Editing a minibinder against a DUF6892 domain-containing protein

The target, a DUF6892 domain-containing protein from Streptomyces bobili, had this sequence: MADALLGLPVTHSQCATVRELRWHTSSKAIALVWSEWGGECEEFHIHALDGISAALPGLEALHLELTEVTDLTPVTSCDRLRALTLAGGYDDETDLAPLAATRRLTSLALHSKHVEELRPLSGLPLEHLSLDGCHDGNGHDVIDLAPLEHIASLRTLHYRRFARIRGDEHPVRSAFDNARVIDRLATRGVTLTFDW

The 77-residue binder started as: MVEAELTLREDPDGRRRPYFELVVRTSDEEKVYDIVRDIFKEDPEFTVVGISRRGDIYRVIFRDFRNMYRSWRRRRR

This is the structural model for those sequences.
Amino acid sequence: MADALLGLPVTHSQCATVRELRWHTSSKAIALVWSEWGGECEEFHIHALDGISAALPGLEALHLELTEVTDLTPVTSCDRLRALTLAGGYDDETDLAPLAATRRLTSLALHSKHVEELRPLSGLPLEHLSLDGCHDGNGHDVIDLAPLEHIASLRTLHYRRFARIRGDEHPVRSAFDNARVIDRLATRGVTLTFDW
Amino acid sequence: MVEAELTLREDPDGRRRPYFELVVRTSDEEKVYDIVRDIFKEDPEFTVVGISRRGDIYRVIFRDFRNMYRSWRRRRR
Repeated sequence: MADALLGLPVTHSQCATVRELRWHTSSKAIALVWSEWGGECEEFHIHALDGISAALPGLEALHLELTEVTDLTPVTSCDRLRALTLAGGYDDETDLAPLAATRRLTSLALHSKHVEELRPLSGLPLEHLSLDGCHDGNGHDVIDLAPLEHIASLRTLHYRRFARIRGDEHPVRSAFDNARVIDRLATRGVTLTFDW
Repeated sequence: MVEAELTLREDPDGRRRPYFELVVRTSDEEKVYDIVRDIFKEDPEFTVVGISRRGDIYRVIFRDFRNMYRSWRRRRR
């Protein structure tokens, strides 16, 4: 099914057919759609996902690029959601705990996000995970990857830490701990990709 | 018994900045950490941008976002 292009007048019945939504700050079509769904349209910035499951009841994939969304609770009602991309934002923490309720989620991409912990992901049927430039809010950019070992369904991991580790001992040791996690995942058969 | 090699890697297409790759073969991860710490002592502006492991082989990726790459390259004759 072709993904919906949101540059046209949109009715409630047309929203029900939307299976995939991509959003970035430069899209006027997305801004108009958000105004119809109760999003913040005036500044063309998306700060909240309130109402998304009612507006897009058939949503299977959501890709939010260059957004300031930090509250993921609204996606828990997207019963068909199987793919989520969250890219960009500022220093505000994005709490992953609501994702524990997204039982169909098989693909997750987190890019340039402040995320304190990955434990909420351990019960998900994730097959594909991308962690690119995520940080833990301590200024060290070394999120503990150990919870990923509990995701038995995991098939691919893209991991790039673009964090700068200077001479502090703790961040370097945490990076070695993560290297061991990644090695065990590879030994288990997870396909690993890195981009240096 | 620790085999270690530090190699300058250049992108042949010039699309990416050069980086240094430290490859250490050891069963003792603490020796890798010690080597990394010694590199930081010599060049405190060195930045680790990646660490990976496969079996006994560790790869540590360093970049000098300031001048260390240029200074090191010019001395290599």

The site lay at the target's C-terminal end. It comprised a helical stretch from E169 to T187, the preceding loop from R161 to G167, and the terminal residues F194 to W196. All structures and changes in binding described here were computed, and none was measured. Each design was built on the incumbent, the best sequence so far, and compared with it.

The first design combined E29Y, in the binder's first helix, with T47S, in its third strand. The starting binder had no reliable placement on the target, so neither old residue had known partners. Predicted affinity stayed about level. The placement remained uncertain, and the edits were dropped.

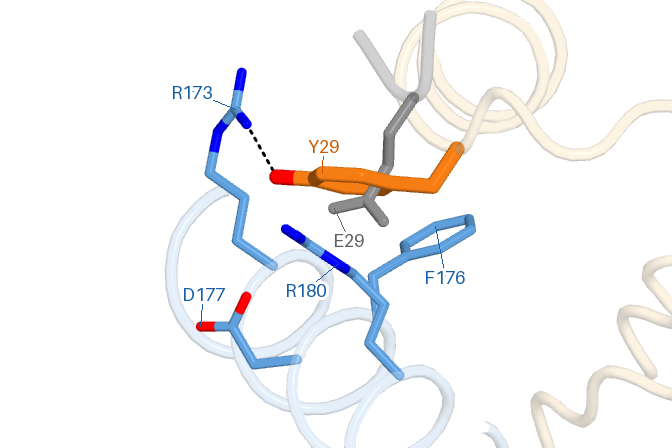
E29Y near target R173, F176, D177 and R180, with the old side chain gray, the new one orange and target residues blue. These views use one predicted model apiece and draw its polar contacts as dashes; the discussion ignores those that don't recur across predictions.

The second design tried Y33F in the helix and T47E in the strand, again at positions with no established contacts. The pair was computed to be roughly neutral. Removing a hydroxyl and adding a negative charge left the binder's position unresolved, and neither edit was kept.

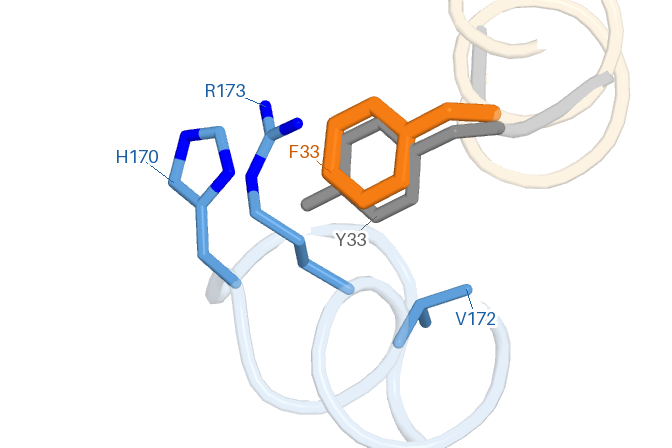
Y33F near target H170, V172 and R173, with the old binder laid onto the new pose.

Next came E29R, a charge reversal in the helix, with V48S, a polar replacement in the third strand. Neither old side chain had a dependable partner. Predicted affinity fell. Serine favors strands less than valine does, but without a credible complex the cause stayed open.

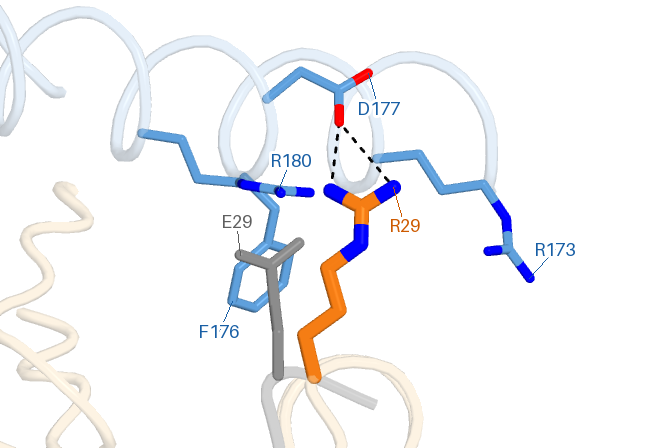
E29R with target R173, F176, D177 and R180.

F40M and I51M put flexible methionines into the same helix and strand, replacing hydrophobic residues whose contacts were unknown. This design was computed to be unfavorable. It did not dock convincingly either, so no contact explained the loss, and the starting sequence remained the incumbent.

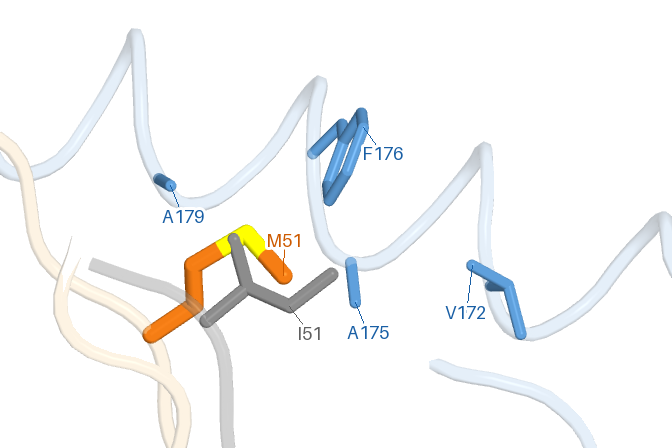
I51M with target V172, A175, F176 and A179.

The fifth design paired Y33F with R53K, in the third strand, both at positions still without assigned partners. The modelled interface improved, and this became the incumbent. The binder now had a well-defined position. F33 rested against target V172, R173 and F176, while K53 lay along A179 and R180 and formed a salt bridge with D183. A nonpolar ring plausibly suited that hydrophobic patch, although Y33F had not helped when accompanied by T47E.

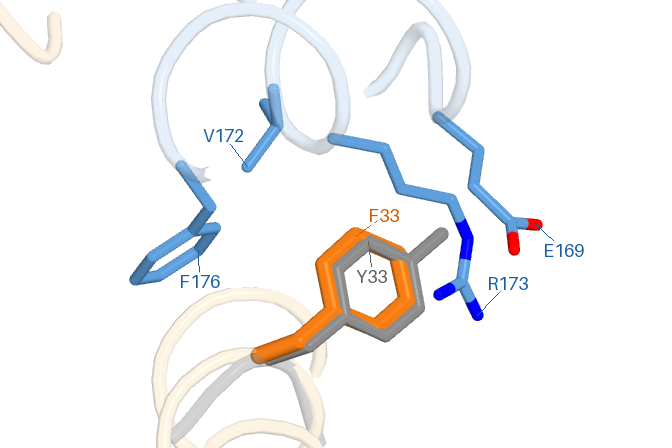
Y33F with target E169, V172, R173 and F176.

F46Y and R54I altered the two ends of the third strand. Binder F46 had only grazed target I165, whereas R54 had formed a salt bridge with D183 and leaned on A186. Predicted affinity fell, and the placement became uncertain again. Isoleucine cannot pair with an aspartate, which was a likely cost, though the added hydroxyl at 46 may also have mattered.

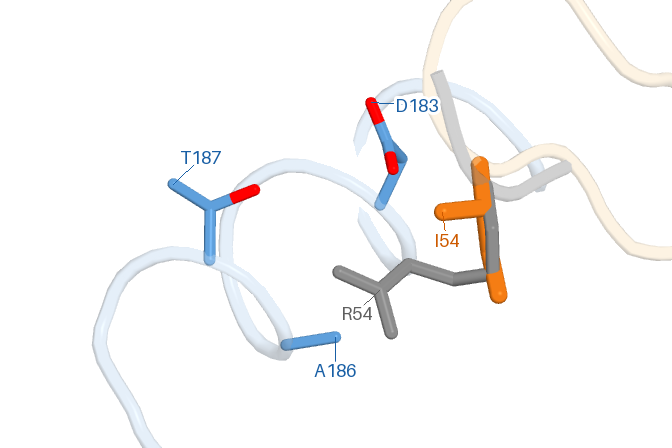
R54I with target D183, A186 and T187.

The seventh design carried V32Y in the helix and I61V in the fourth strand. The old residues had touched target F176 and W196, respectively. The modelled interface deteriorated sharply, leaving no trustworthy binding position. Tyrosine may have been too bulky for the space beside F176, while the shorter valine offered W196 less surface.

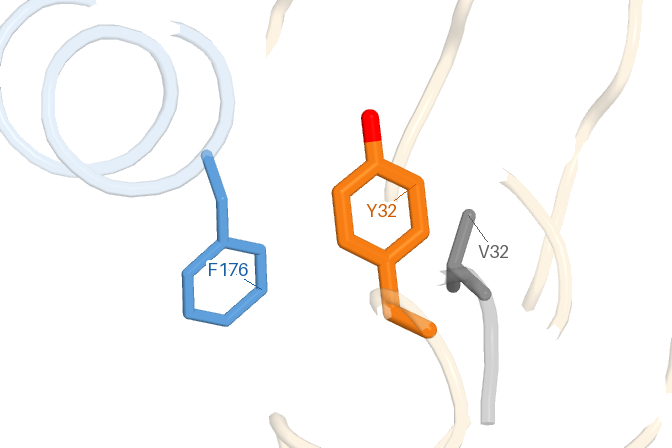
V32Y with target F176.

P44S changed a binder loop residue that had brushed target R166, and R54H replaced the arginine that met D183 and A186. Together they were computed to be strongly unfavorable, and the binder again lost its defined position. Histidine is shorter than arginine and mostly uncharged, so the salt bridge was probably forfeited. Losing proline could also have loosened the loop.

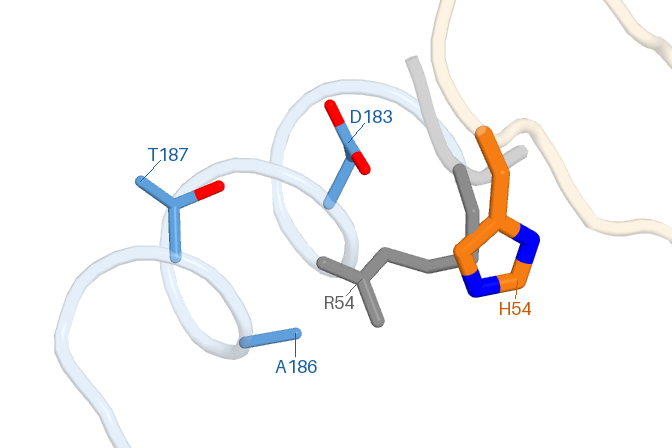
R54H with target D183, A186 and T187.

The ninth design restored arginine with K53R and added R66K in the second helix. Binder K53 had contacted target A179, R180 and D183, while R66 had no consistent partner. Predicted affinity fell. R53 kept the D183 salt bridge and the A179 contact, but brought its charge close to target R180. Since K66 also made no lasting contact, that repulsion was the likelier cause.

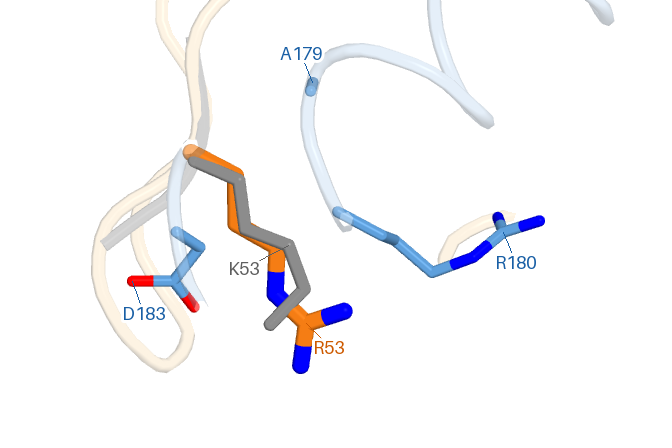
K53R with target A179, R180 and D183.

V32A and T47S each shortened a binder side chain. V32 had sat against target F176, and T47 against R164. Predicted affinity rose substantially, and both edits entered the incumbent. A32 still touched F176, and S47 added a hydrogen bond to its contact with R164. Alanine favors helices and may have let this one seat more closely, consistent with the earlier result for tyrosine. The gain could not be assigned to either edit alone.

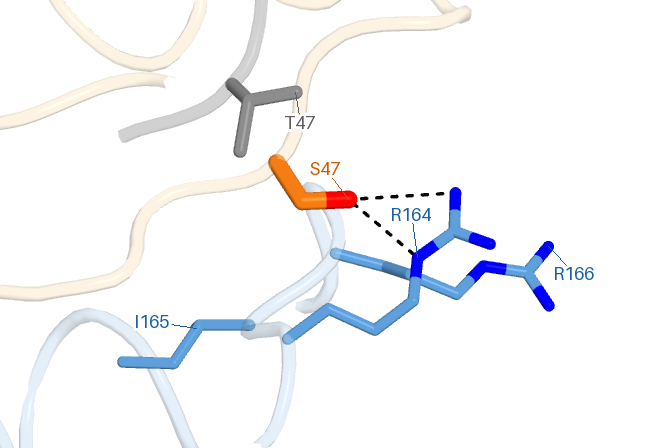
T47S with target R164, I165 and R166.

The eleventh design placed two leucines in the helix, F33L and V36L. Binder F33 had by then spanned target E169, V172, R173 and F176, and V36 had rested on F176. The modelled interface deteriorated. L33 lost E169, L36 only skimmed V172 and F176, and binder R37 came near the like-charged target R173. The leucines apparently fitted less well, despite keeping the surface hydrophobic.

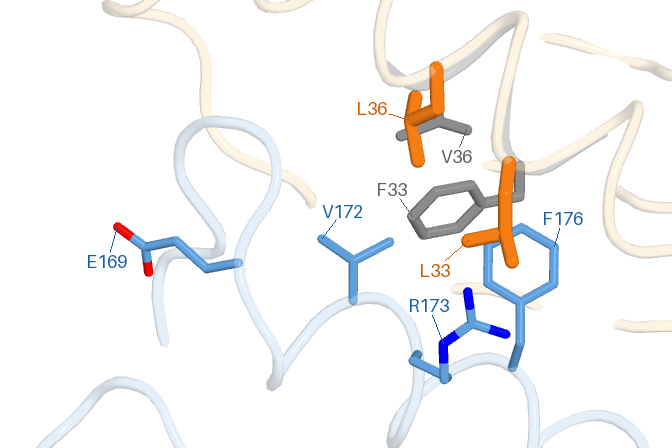
F33L and V36L with target E169, V172, R173 and F176.

V48N and V49E made the middle of the third strand polar. Binder V48 had met target I165 through both nonpolar contact and a backbone-to-backbone hydrogen bond, and V49 had lain against W196. The pair was computed to be unfavorable, and the binder shifted. N48 hydrogen-bonded to R161 instead of I165, E49 made only glancing contact with R161 and W196, and binder F40 lost target R166. The valines had probably supported both the strand's shape and its hydrophobic fit.

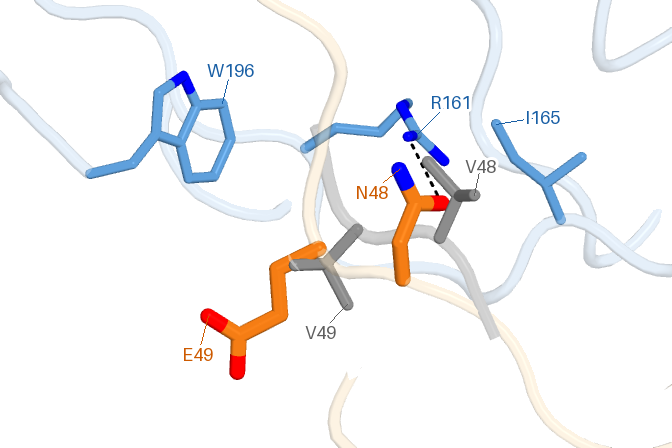
V48N and V49E with target R161, I165 and W196.

The thirteenth design joined V36L to G55T, in the loop after the third strand. Binder V36 had contacted target F176, and the G55 backbone had hydrogen-bonded to D183. Predicted affinity fell. T55 preserved that bond, but L36 again made only faint contact with V172 and F176, and binder R37 again approached target R173. The recurrence pointed toward leucine at 36, without clearing the threonine.

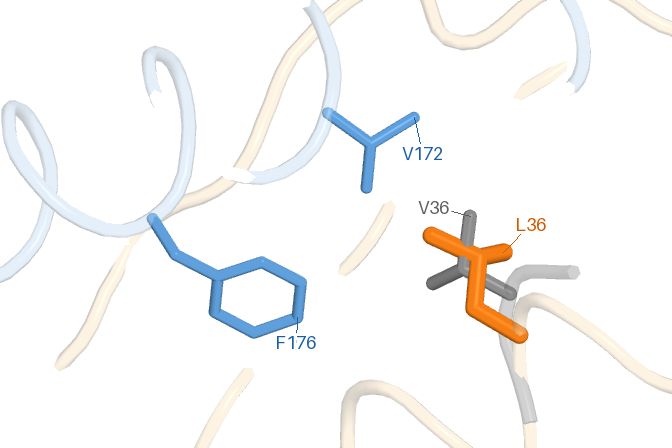
V36L with target V172 and F176.

K53A and I61V trimmed two strand residues. Binder K53 had run past target A179 and R180 to pair with D183, and I61 had touched W196. The modelled interface deteriorated. V61 retained W196 and A53 retained A179 and R180, but the salt bridge disappeared, as did binder R54's contact with A186. New hydrogen bonds, from binder V49 to target R161 and from G55 and Y58 to R180, evidently did not compensate. The missing charge pair was the most plausible cost.

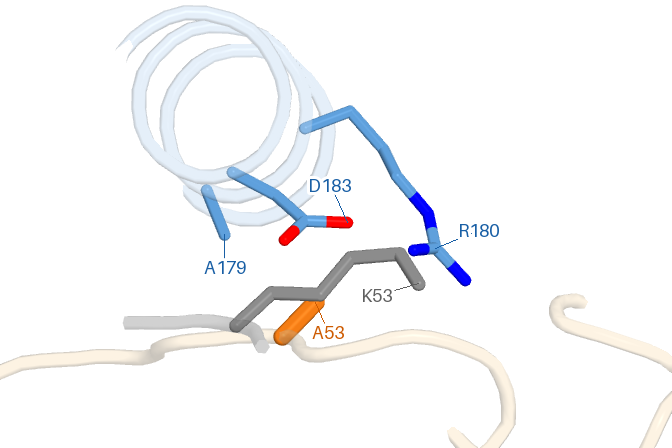
K53A with target A179, R180 and D183.

The fifteenth design combined F40L in the helix with S52T in the third strand. Binder F40 had lain against target R166 and G167, while S52 had just reached A179. These edits were computed to be favorable and were carried forward. L40 kept only G167, but T52 engaged I182 and F194. Binder V49 also gained contact with target R161, and I51 with A179. Threonine's extra methyl and preference for strands could explain the closer fit, though leucine may have contributed.

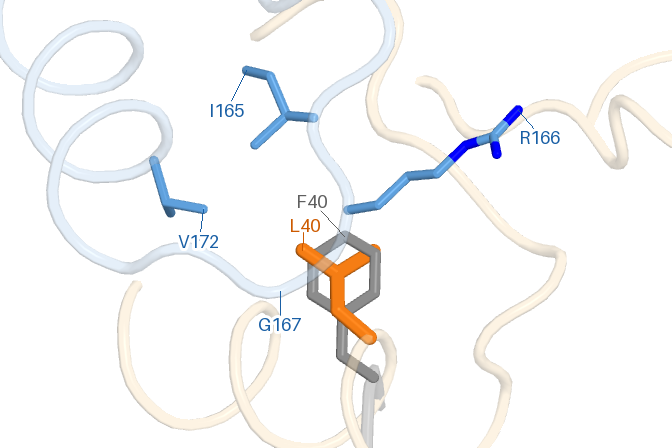
F40L with target I165, R166, G167 and V172.

E29D and F33I reshaped the helix. Binder E29 had rested on target F176 and formed a salt bridge with R180, and F33 had covered E169, V172, R173 and F176. Predicted affinity fell. D29 held the salt bridge but no longer reached F176, I33 touched F176 alone, and binder V49 lost target R161. Both replacements seemed too small to cover the same surface.

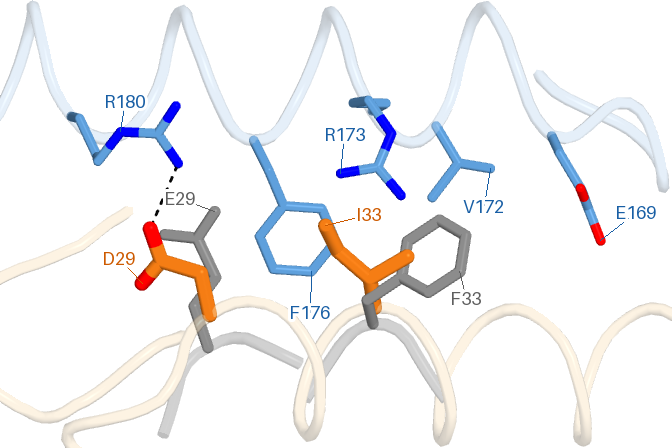
F33I and E29D with target E169, V172, R173, F176 and R180.

The fifteenth design was therefore the best overall, with a confidently modelled interface and predicted binding far better than at the start. It carried V32A, Y33F, F40L, T47S, S52T and R53K: MVEAELTLREDPDGRRRPYFELVVRTSDEEKAFDIVRDILKEDPEFSVVGITKRGDIYRVIFRDFRNMYRSWRRRRR

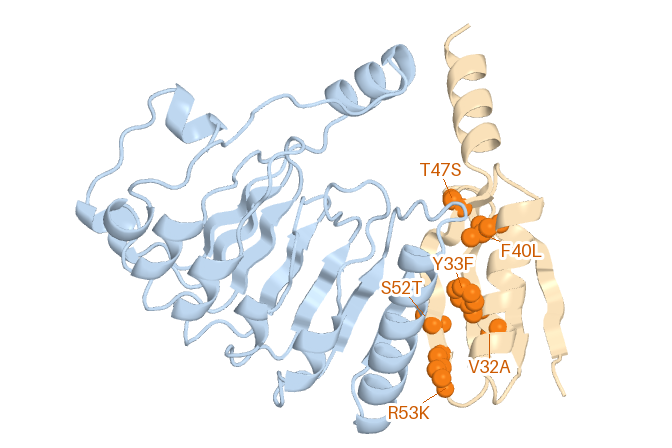
The whole final complex, with the target pale blue, the binder pale orange and the side chains that differ from the start as orange spheres.

The predictions favored a binder that surrounded target F176 with closely fitted side chains: alanine at 32, phenylalanine at 33 and valine at 36, supported by E29, I51 and Y58. Along the third strand, they favored serine at 47 beside target R164, valines at 48 and 49 against I165 and W196, and threonine at 52 toward I182 and F194. Binder L40 met target G167, while Y19, I61 and R63 also contacted W196. Around this core, the favored design offered lysine at 53 and arginine at 54 to target D183, glutamates at 29 and 30 to R180 and R173, and R16 to D195.

Because edits always came in pairs, these single-position preferences remained inferences. The predictions argued against bulk at 32, leucine at 36, smaller aliphatic residues at 33, polar residues at 48 and 49, and loss of positive charge at 53 or 54. They also disfavored bringing an arginine too close to target R173 or R180.